A leucine in a loop of bacterial small ribosomal subunit protein uS8 marked this site: several side chains of the starting binder, a nanobody (VHH), gathered around it. Nothing was measured in a lab, so every structure and every effect described here was computed.

The target sequence was: MANTNDPISDFLTRIRNAQIAHHSKVVMPGSKMRLGMAQILQRAGYVATAEFRNEGPQGVVELELRYDDADEPMITSLTRVSRPSRRVYVGVSEIPDVLNGLGIAILSTSKGLLTDKEARAAKVGGEVLCEIY

The starting nanobody was: QLQLVESGGGLVQAGGSLRLSCTASGSYVYIGWFRQGPGKEREFVAVIEADDGNTYYVDSVKGRFTISRDNAKNTLYLQMNSLKSEDTAVYYCAARSSINLTKDYWGKGTRVTVSS

Co-folded model of the target and the binder:
């Protein structure tokens, strides 16, 4: 790994690698951020489950990956938007629309981690962490 | 400013083929095709990512449409085979800016009419 101080990129990379390897589950060290992002992926339908287990010093986050009837991953793309070297913040009117609503963006907001649709409904902007489709 | 210019639209018989082109004036993180049929909202068709070339298609065109590009010409293509009347639409090229990562740029569109 070339850069370990970007925990959001690390989260996305672990999922991408697990899908390439066709694993059924991804297990990673726990954090509020990782659990929150995993739960968004679950409620958006990209993963089957997103759970925290109280194991070891910081716990673990476990995601159960989904594959369609053609055995293709449910997640086609995981793209980091805001990076430590270049942060991306938007107001409500600037929240991105991912593939005309087919995908999602995950935002860090004053009300917590939200999808683009949830952030619009709550009328909050924030930092655009990533886009998934 | 990223500019996108589509071409290749026209009238084609059902079951026929057509190839659309889109020339981009700059860099993008992903670029793709959208379409708007008569009386319908604009919908996603296909996208290709700039870095790794991954592609994604709406289910209704899988197996019939192929998105590709020529990086030397900075040109995106959509090969449309086995065309159906429901494919009749104005086709738009659109790209996510590599400079402003939340900004999309759109072409003016090219019309495709599929006759039965």
């Amino acid at each position: 790994m070339a850069n370990t101080n970007d925990p959001i990129s690390d989260f996305l990379t672990r999922i991408r690698n697990a899908q390439i390897a066709h694993h059924s589950k991804v297990v990673m060290p726990g954090s509020k951020m990782r659990l929150g992002m995993a739960q968004i992926l679950q409620r958006a339908g990209y993963v089957a489950t997103a759970e925290f287990r109280n194991e070891g010093p910081q716990g673990v986050v476990e995601l159960e990956l989904r594959y369609d009837d053609a055995d293709e991953p449910m997640i086609t793309s995981l793209t980091r938007v805001s990076r430590p070297s270049r942060r991306v913040y938007v107001g409500v009117s600037e929240i991105p629309d991912v593939l005309n609503g087919l995908g999602i963006a995950i935002l860090s907001t004053s009300k917590g981690l939200l999808t683009d649709k949830e952030a619009r409904a709550a009328k909050v902007g924030g930092e655009v962490l990533c886009e998934i489709y | 400013q990223l500019q996108l210019v589509e071409s290749g639209g026209g009238l084609v018989q059902a079951g026929g083929s057509l190839r659309l082109s889109c020339t981009a004036s700059g860099s993008y993180v992903y670029i793709g095709w959208f379409r708007q049929g008569p009386g319908k909202e604009r919908e996603f068709v296909a996208v290709i990512e700039a870095d790794d070339g991954n592609t994604y298609y709406v289910d209704s065109v899988k197996g019939r449409f192929t998105i590709s590009r020529d990086n030397a010409k900075n040109t995106l293509y959509l090969q449309m085979n086995s065309l159906k009347s429901e494919d009749t639409a104005v086709y738009y090229c659109a790209a996510r800016s590599s400079i402003n990562l939340t900004k999309d740029y759109w072409g003016k569109g090219t019309r495709v009419t599929v006759s039965s």

With each chain numbered sequentially, not by an antibody scheme, that leucine was target L99. Binder F34, F44, V47 and Y56 lay against it, and V47 and Y56 also reached target Y133 on a strand. Binder Y30 and R96 both engaged target E131, while binder L101 and T102 rested on target V81 and V90, respectively. Each mutant was made from the best design so far, called the parent.

Versus the parent, S98P/D104E was predicted to bind worse. Binder S98 had made no lasting contact and D104 had only grazed target D97, yet the mutant could not be placed reliably on the target. Those sparse contacts did not explain the loss. Proline may have constrained the binder's loop, but neither replacement was tested alone.

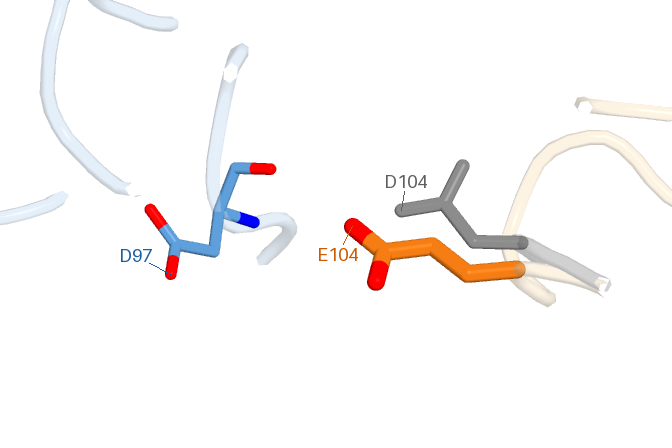
D104E is overlaid on the parent's pose near target D97, with the old side chain gray, the new one orange and the target's residues blue. Each close-up shows one of several predicted models, with close polar atoms joined by dashes; the text follows the consensus of the predictions, so the two can differ.

In the Y56Q mutant, the binder's modelled hold on the target was weaker. The tyrosine had spanned target T76, L99, L102 and Y133, and with glutamine no dependable pose emerged. A flexible amide was probably a poor substitute for a ring on this largely nonpolar patch.

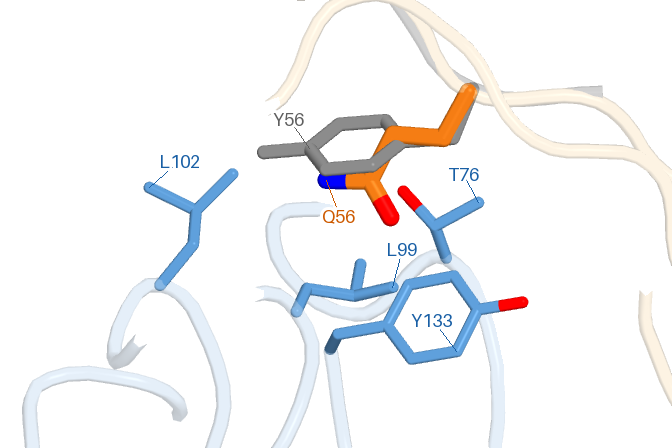
Y56Q is overlaid on the parent's pose beside target T76, L99, L102 and Y133.

After E49L/Y56T, the binder was expected to lose affinity relative to the parent. Binder E49 had hydrogen-bonded to target S77 and Y133, which a leucine side chain cannot do, and threonine offered much less surface than Y56. The mutant's placement was uncertain, and the loss could not be assigned to either replacement.

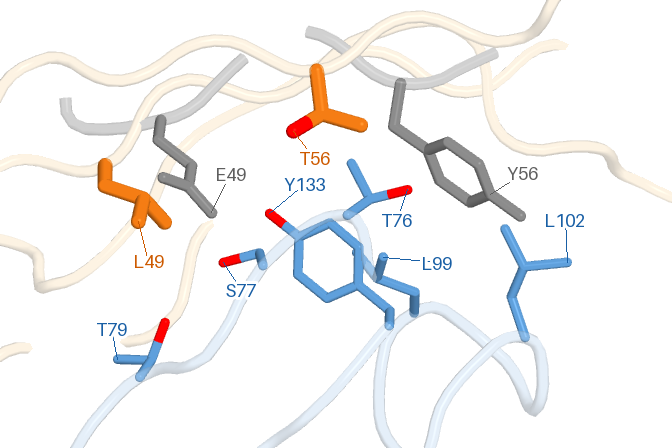
E49L/Y56T is shown with target T76, S77, T79, L99, L102 and Y133.

The R96L/I99D mutant showed poorer predicted binding. Binder R96 had formed a salt bridge with target E131, and I99 a backbone hydrogen bond with target R86; the mutant had no well-defined pose. Removing a positive charge and adding a negative one may have been unfavorable opposite the acidic E131. The starting design remained the parent.

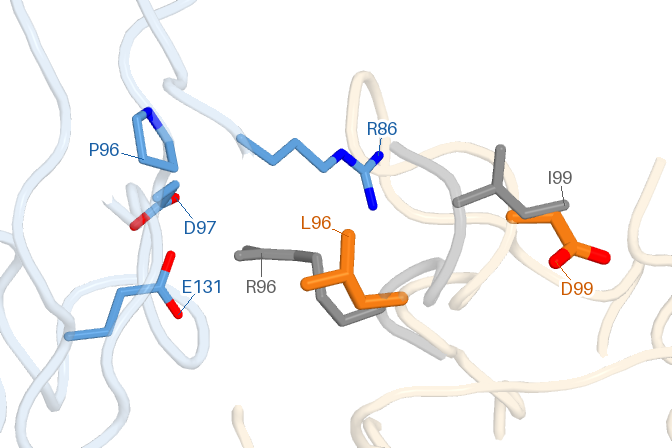
R96L/I99D is overlaid on the parent's pose with target R86, P96, D97 and E131.

Versus the parent, E49N was predicted to bind far better. The glutamate's hydrogen bonds to target S77 and Y133 gave way to glancing contacts, while binder R96 gained a hydrogen bond to the backbone of target D97. Stripping water from a carboxylate is costly, so a shorter, neutral amide may have sat more comfortably beside the nonpolar patch. This mutant became the parent.

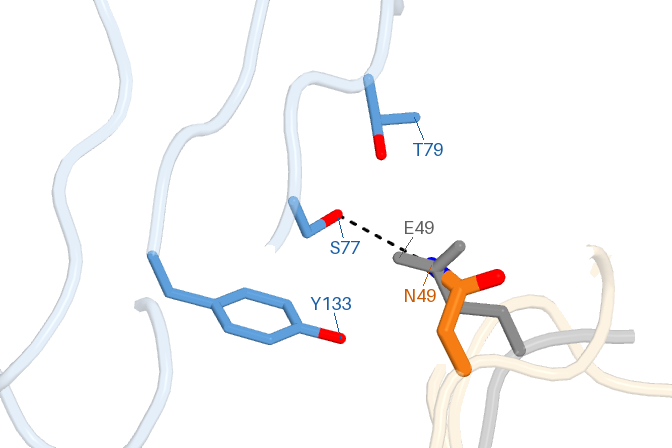
E49N is shown with target S77, T79 and Y133.

In the V29L/Y56N mutant, the computed hold on the target was much weaker. Binder V29 had brushed target T79, and L29 found no steady partner. Binder N56 lay against target T76 and hydrogen-bonded to it, and binder N54 gained a bond to the T76 backbone, but the tyrosine's packing against target L99 and Y133 was gone. The new bonds apparently did not repay that loss, although V29L may have contributed.

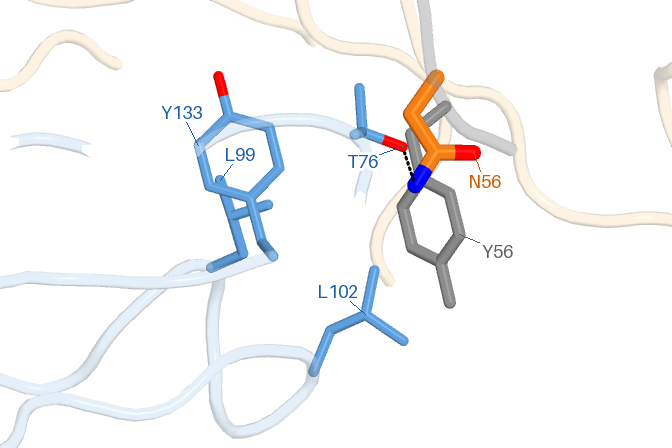
Y56N is shown with target T76, L99, L102 and Y133.

After Y30R/I99V, the binder showed a gain in predicted affinity over the parent. Binder Y30 had leaned on target L99 and Y133 and hydrogen-bonded to E131, whereas R30 formed a salt bridge with that glutamate. Binder V99 made a backbone hydrogen bond to target R86, which I99 had only skimmed in this parent. Charge pairing was a plausible benefit, but the two effects were not separated. Both replacements were carried forward.

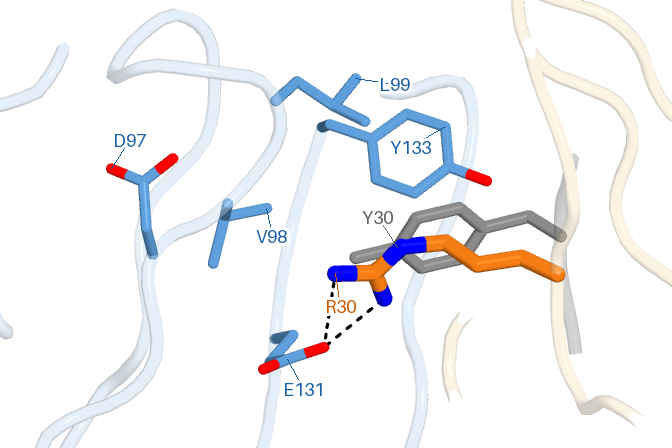
Y30R is shown with target D97, V98, L99, E131 and Y133.

The T55I mutant showed essentially unchanged binding in the prediction. Threonine and isoleucine alike hardly reached target T76, so the extra nonpolar surface presumably had little to cover. The replacement was not kept.

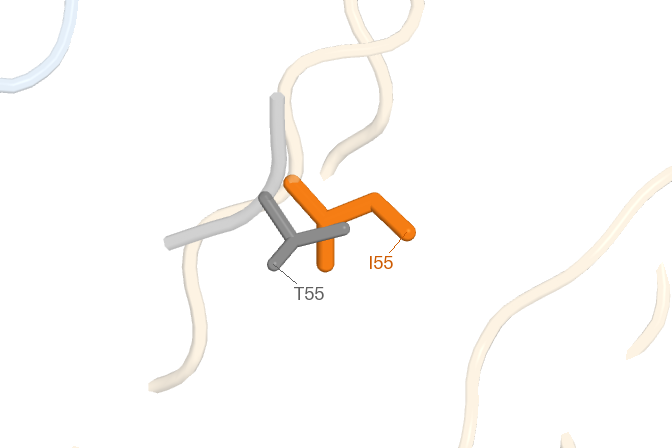
T55I is shown with no target residue close enough to be drawn.

Versus the parent, R30N/S98E was predicted to bind far worse. Binder R30 had paired with target E131, and S98 had lightly touched target R86; the mutant settled into no trustworthy pose. Asparagine could not supply the salt bridge, and the added glutamate evidently brought no rescue, despite the nearby target arginine.

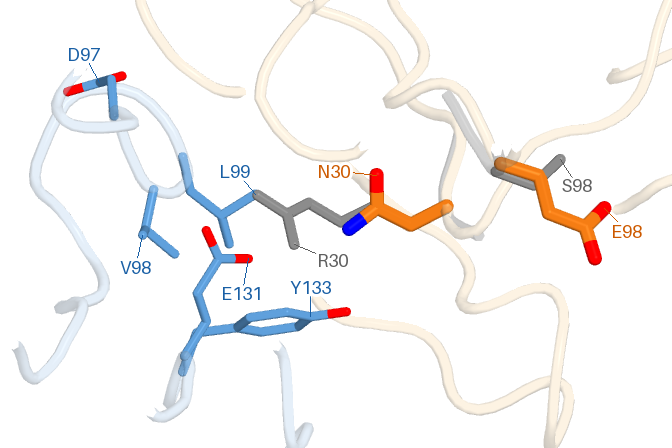
R30N/S98E is overlaid on the parent's pose with target D97, V98, L99, E131 and Y133.

In the Y56L/T102I mutant, the modelled hold on the target was stronger. Binder Y56 had covered target T76, L99 and Y133, while L56 sat against target L102 and Y133. Binder I102 kept the threonine's partners, target V90 and P96. Both new side chains offered hydrocarbon to nonpolar surfaces, which could account for the gain, though neither could be credited alone. This mutant became the parent.

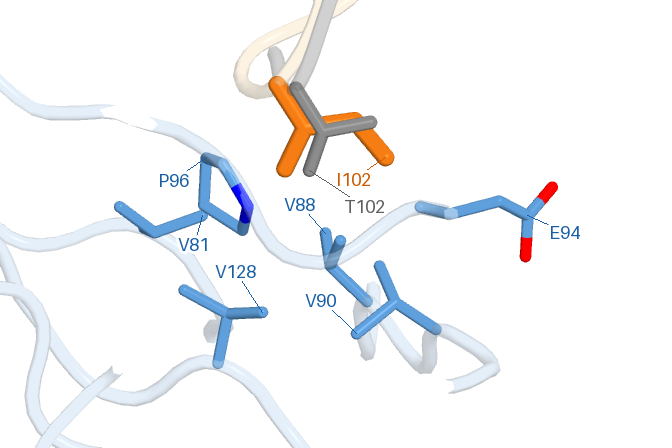
T102I is shown with target V81, V88, V90, E94, P96 and V128.

After V47Y, the binder was expected to suffer a large loss in affinity. Binder V47 had nestled against target L99 and Y133, and with tyrosine no reliable complex was found. The likeliest reading was that a large ring did not fit in this central space.

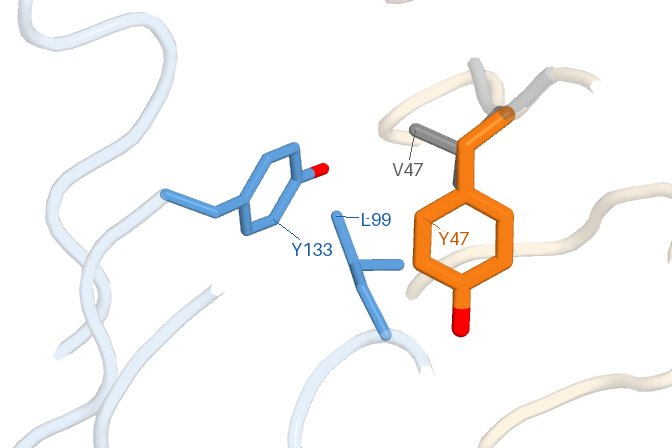
V47Y is shown with target L99 and Y133.

The I102R mutant showed much poorer computed binding. Binder I102 had rested on target V90 and P96, and the arginine left the binder's position uncertain. Valine and proline side chains offer nothing to balance a charge, so a long, basic residue was probably ill suited there.

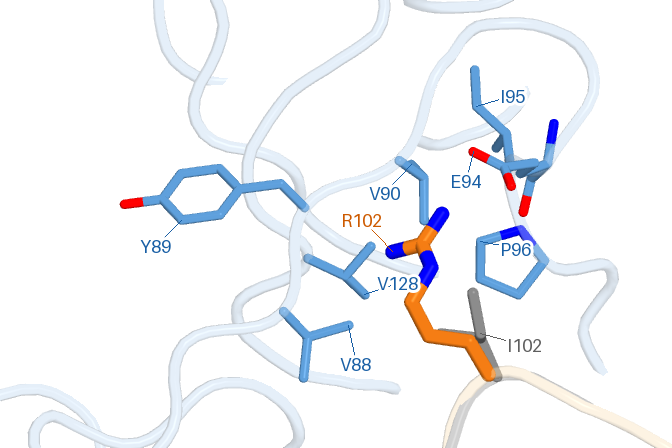
I102R is overlaid on the parent's pose among target residues including V88, V90, E94, P96 and V128.

Versus the parent, R30Y/I102T was predicted to bind about equally well. Binder Y30 gave up the salt bridge to target E131, kept contact with Y133 and added L99. Binder T102 still met target V90 and P96, while binder F44 lost its contact with target L99. Ring packing may have made up for the missing charge pair. Since both replacements restored starting residues, neither R30 nor I102 appeared indispensable, but the parent was retained.

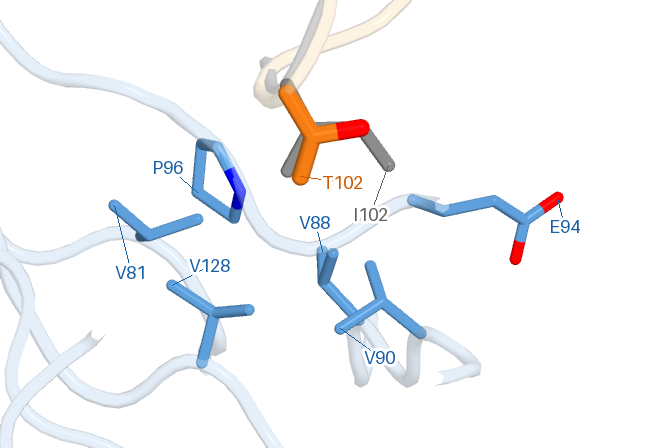
I102T is shown with target V81, V88, V90, E94, P96 and V128.

In the R30N mutant, the predicted hold on the target was far weaker. Binder N30 still touched target Y133 but had no salt bridge to E131, and binder I102 lost contact with target V90. This replacement was therefore damaging even without S98E. Unlike tyrosine, asparagine was perhaps too small to compensate by reaching target L99.

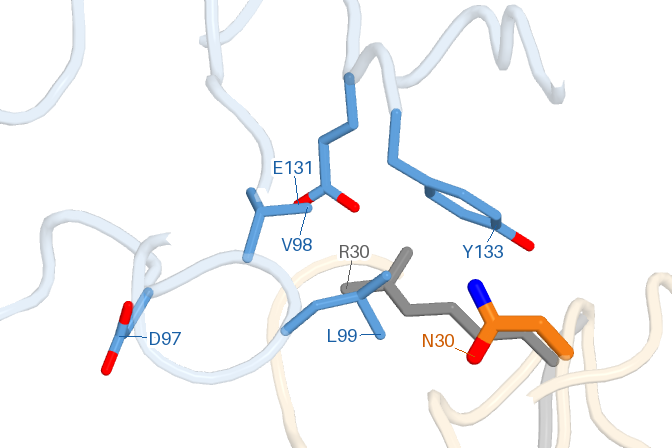
R30N is shown with target D97, V98, L99, E131 and Y133.

After R30K, the binder showed a steep loss in computed affinity relative to the parent. Lysine kept both the salt bridge to target E131 and the contact with Y133, so the local contacts did not explain the result. Elsewhere, binder R96 lost its hydrogen bond to the target D97 backbone, and binder I102 came away from target P96. Positive charge alone seemed insufficient; the broad, flat groups of arginine and tyrosine may have seated the interface better.

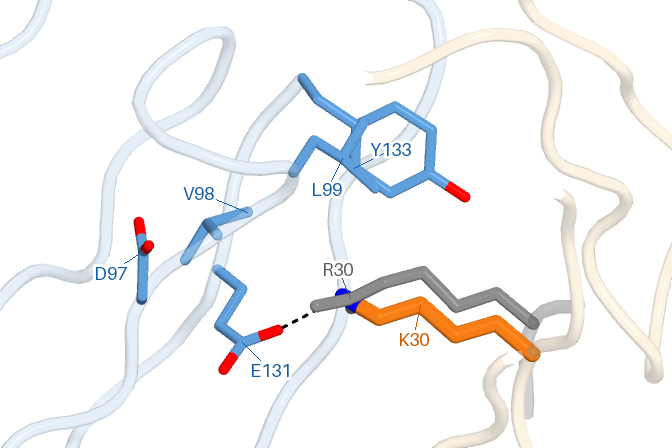
R30K is shown with target D97, V98, L99, E131 and Y133.

The R30Y/V99S mutant showed roughly unchanged predicted binding. Binder Y30 again lay against target L99 and Y133 without the salt bridge, and binder S99, like V99 in this parent, made only marginal contact with target R86. Binder I102 lost target V90 here too, suggesting that this contact alone had not decided the R30N result. Neither replacement was kept.

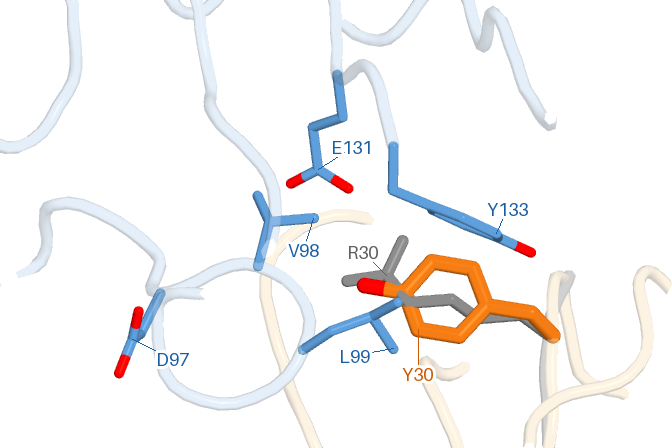
R30Y is shown with target D97, V98, L99, E131 and Y133.

Versus the parent, L56H was predicted to bind far worse. The histidine hydrogen-bonded to target T76 and stayed against Y133, but gave up the leucine's contact with target L102. As with asparagine at this position, a bond to T76 seemed a poor trade for nonpolar packing.

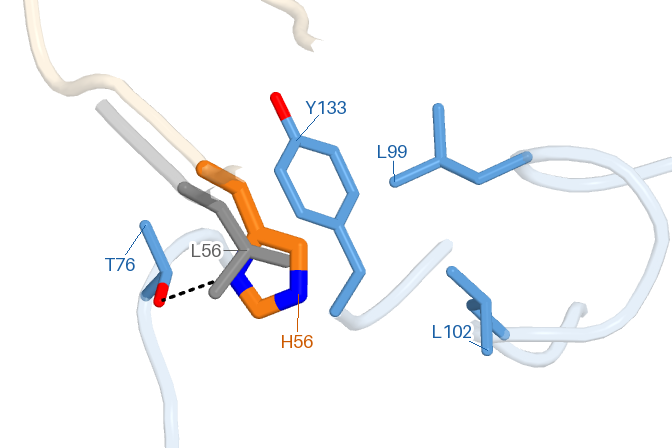
L56H is shown with target T76, L99, L102 and Y133.

The best design overall carried Y30R/E49N/Y56L/I99V/T102I. It had a confidently modelled interface and was predicted to bind far better than the starting nanobody.

Its sequence was: QLQLVESGGGLVQAGGSLRLSCTASGSYVRIGWFRQGPGKEREFVAVINADDGNTLYVDSVKGRFTISRDNAKNTLYLQMNSLKSEDTAVYYCAARSSVNLIKDYWGKGTRVTVSS

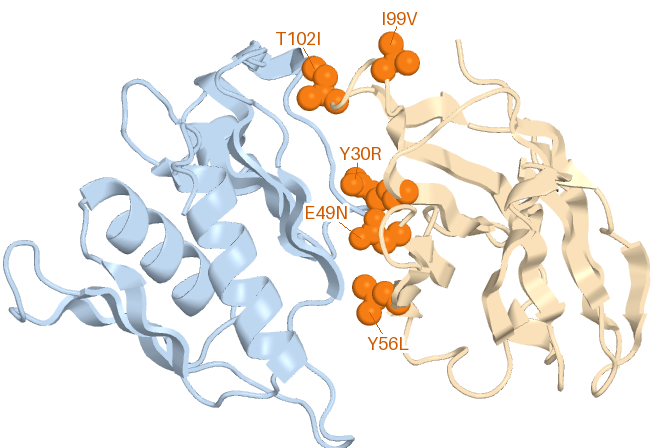
The whole final complex is shown with the target pale blue, the binder pale orange and the side chains that differ from the start as orange spheres.

The predictions favored a close-fitting, nonpolar cover over target L99, L102 and Y133. Binder F34 and F44, never varied, supplied part of it. The rest came from a compact valine at binder position 47, where tyrosine was very costly, and a hydrophobic residue at 56. Leucine or tyrosine served at 56, whereas every mutant with glutamine, threonine, asparagine or histidine there lost ground. Beside this patch, binder position 49 did much better with neutral asparagine than with glutamate, the only gain traced to a single replacement, and in the final model N49 hydrogen-bonded to target S77.

Opposite target E131 and Y133, the predictions favored arginine at binder position 30, with tyrosine comparable in two double mutants. Binder R96 also paired with target E131 and bonded to the D97 backbone, and looked worth keeping, though it was never replaced alone. Binder R42, with its backbone hydrogen bond to target N100, and binder L101, against target V81, went untested. Over target V90 and P96, binder position 102 accepted isoleucine or threonine. The predictions argued against arginine there, against lysine or asparagine at binder position 30, against a bulky ring at 47, and against trading nonpolar contact at 56 for a hydrogen bond.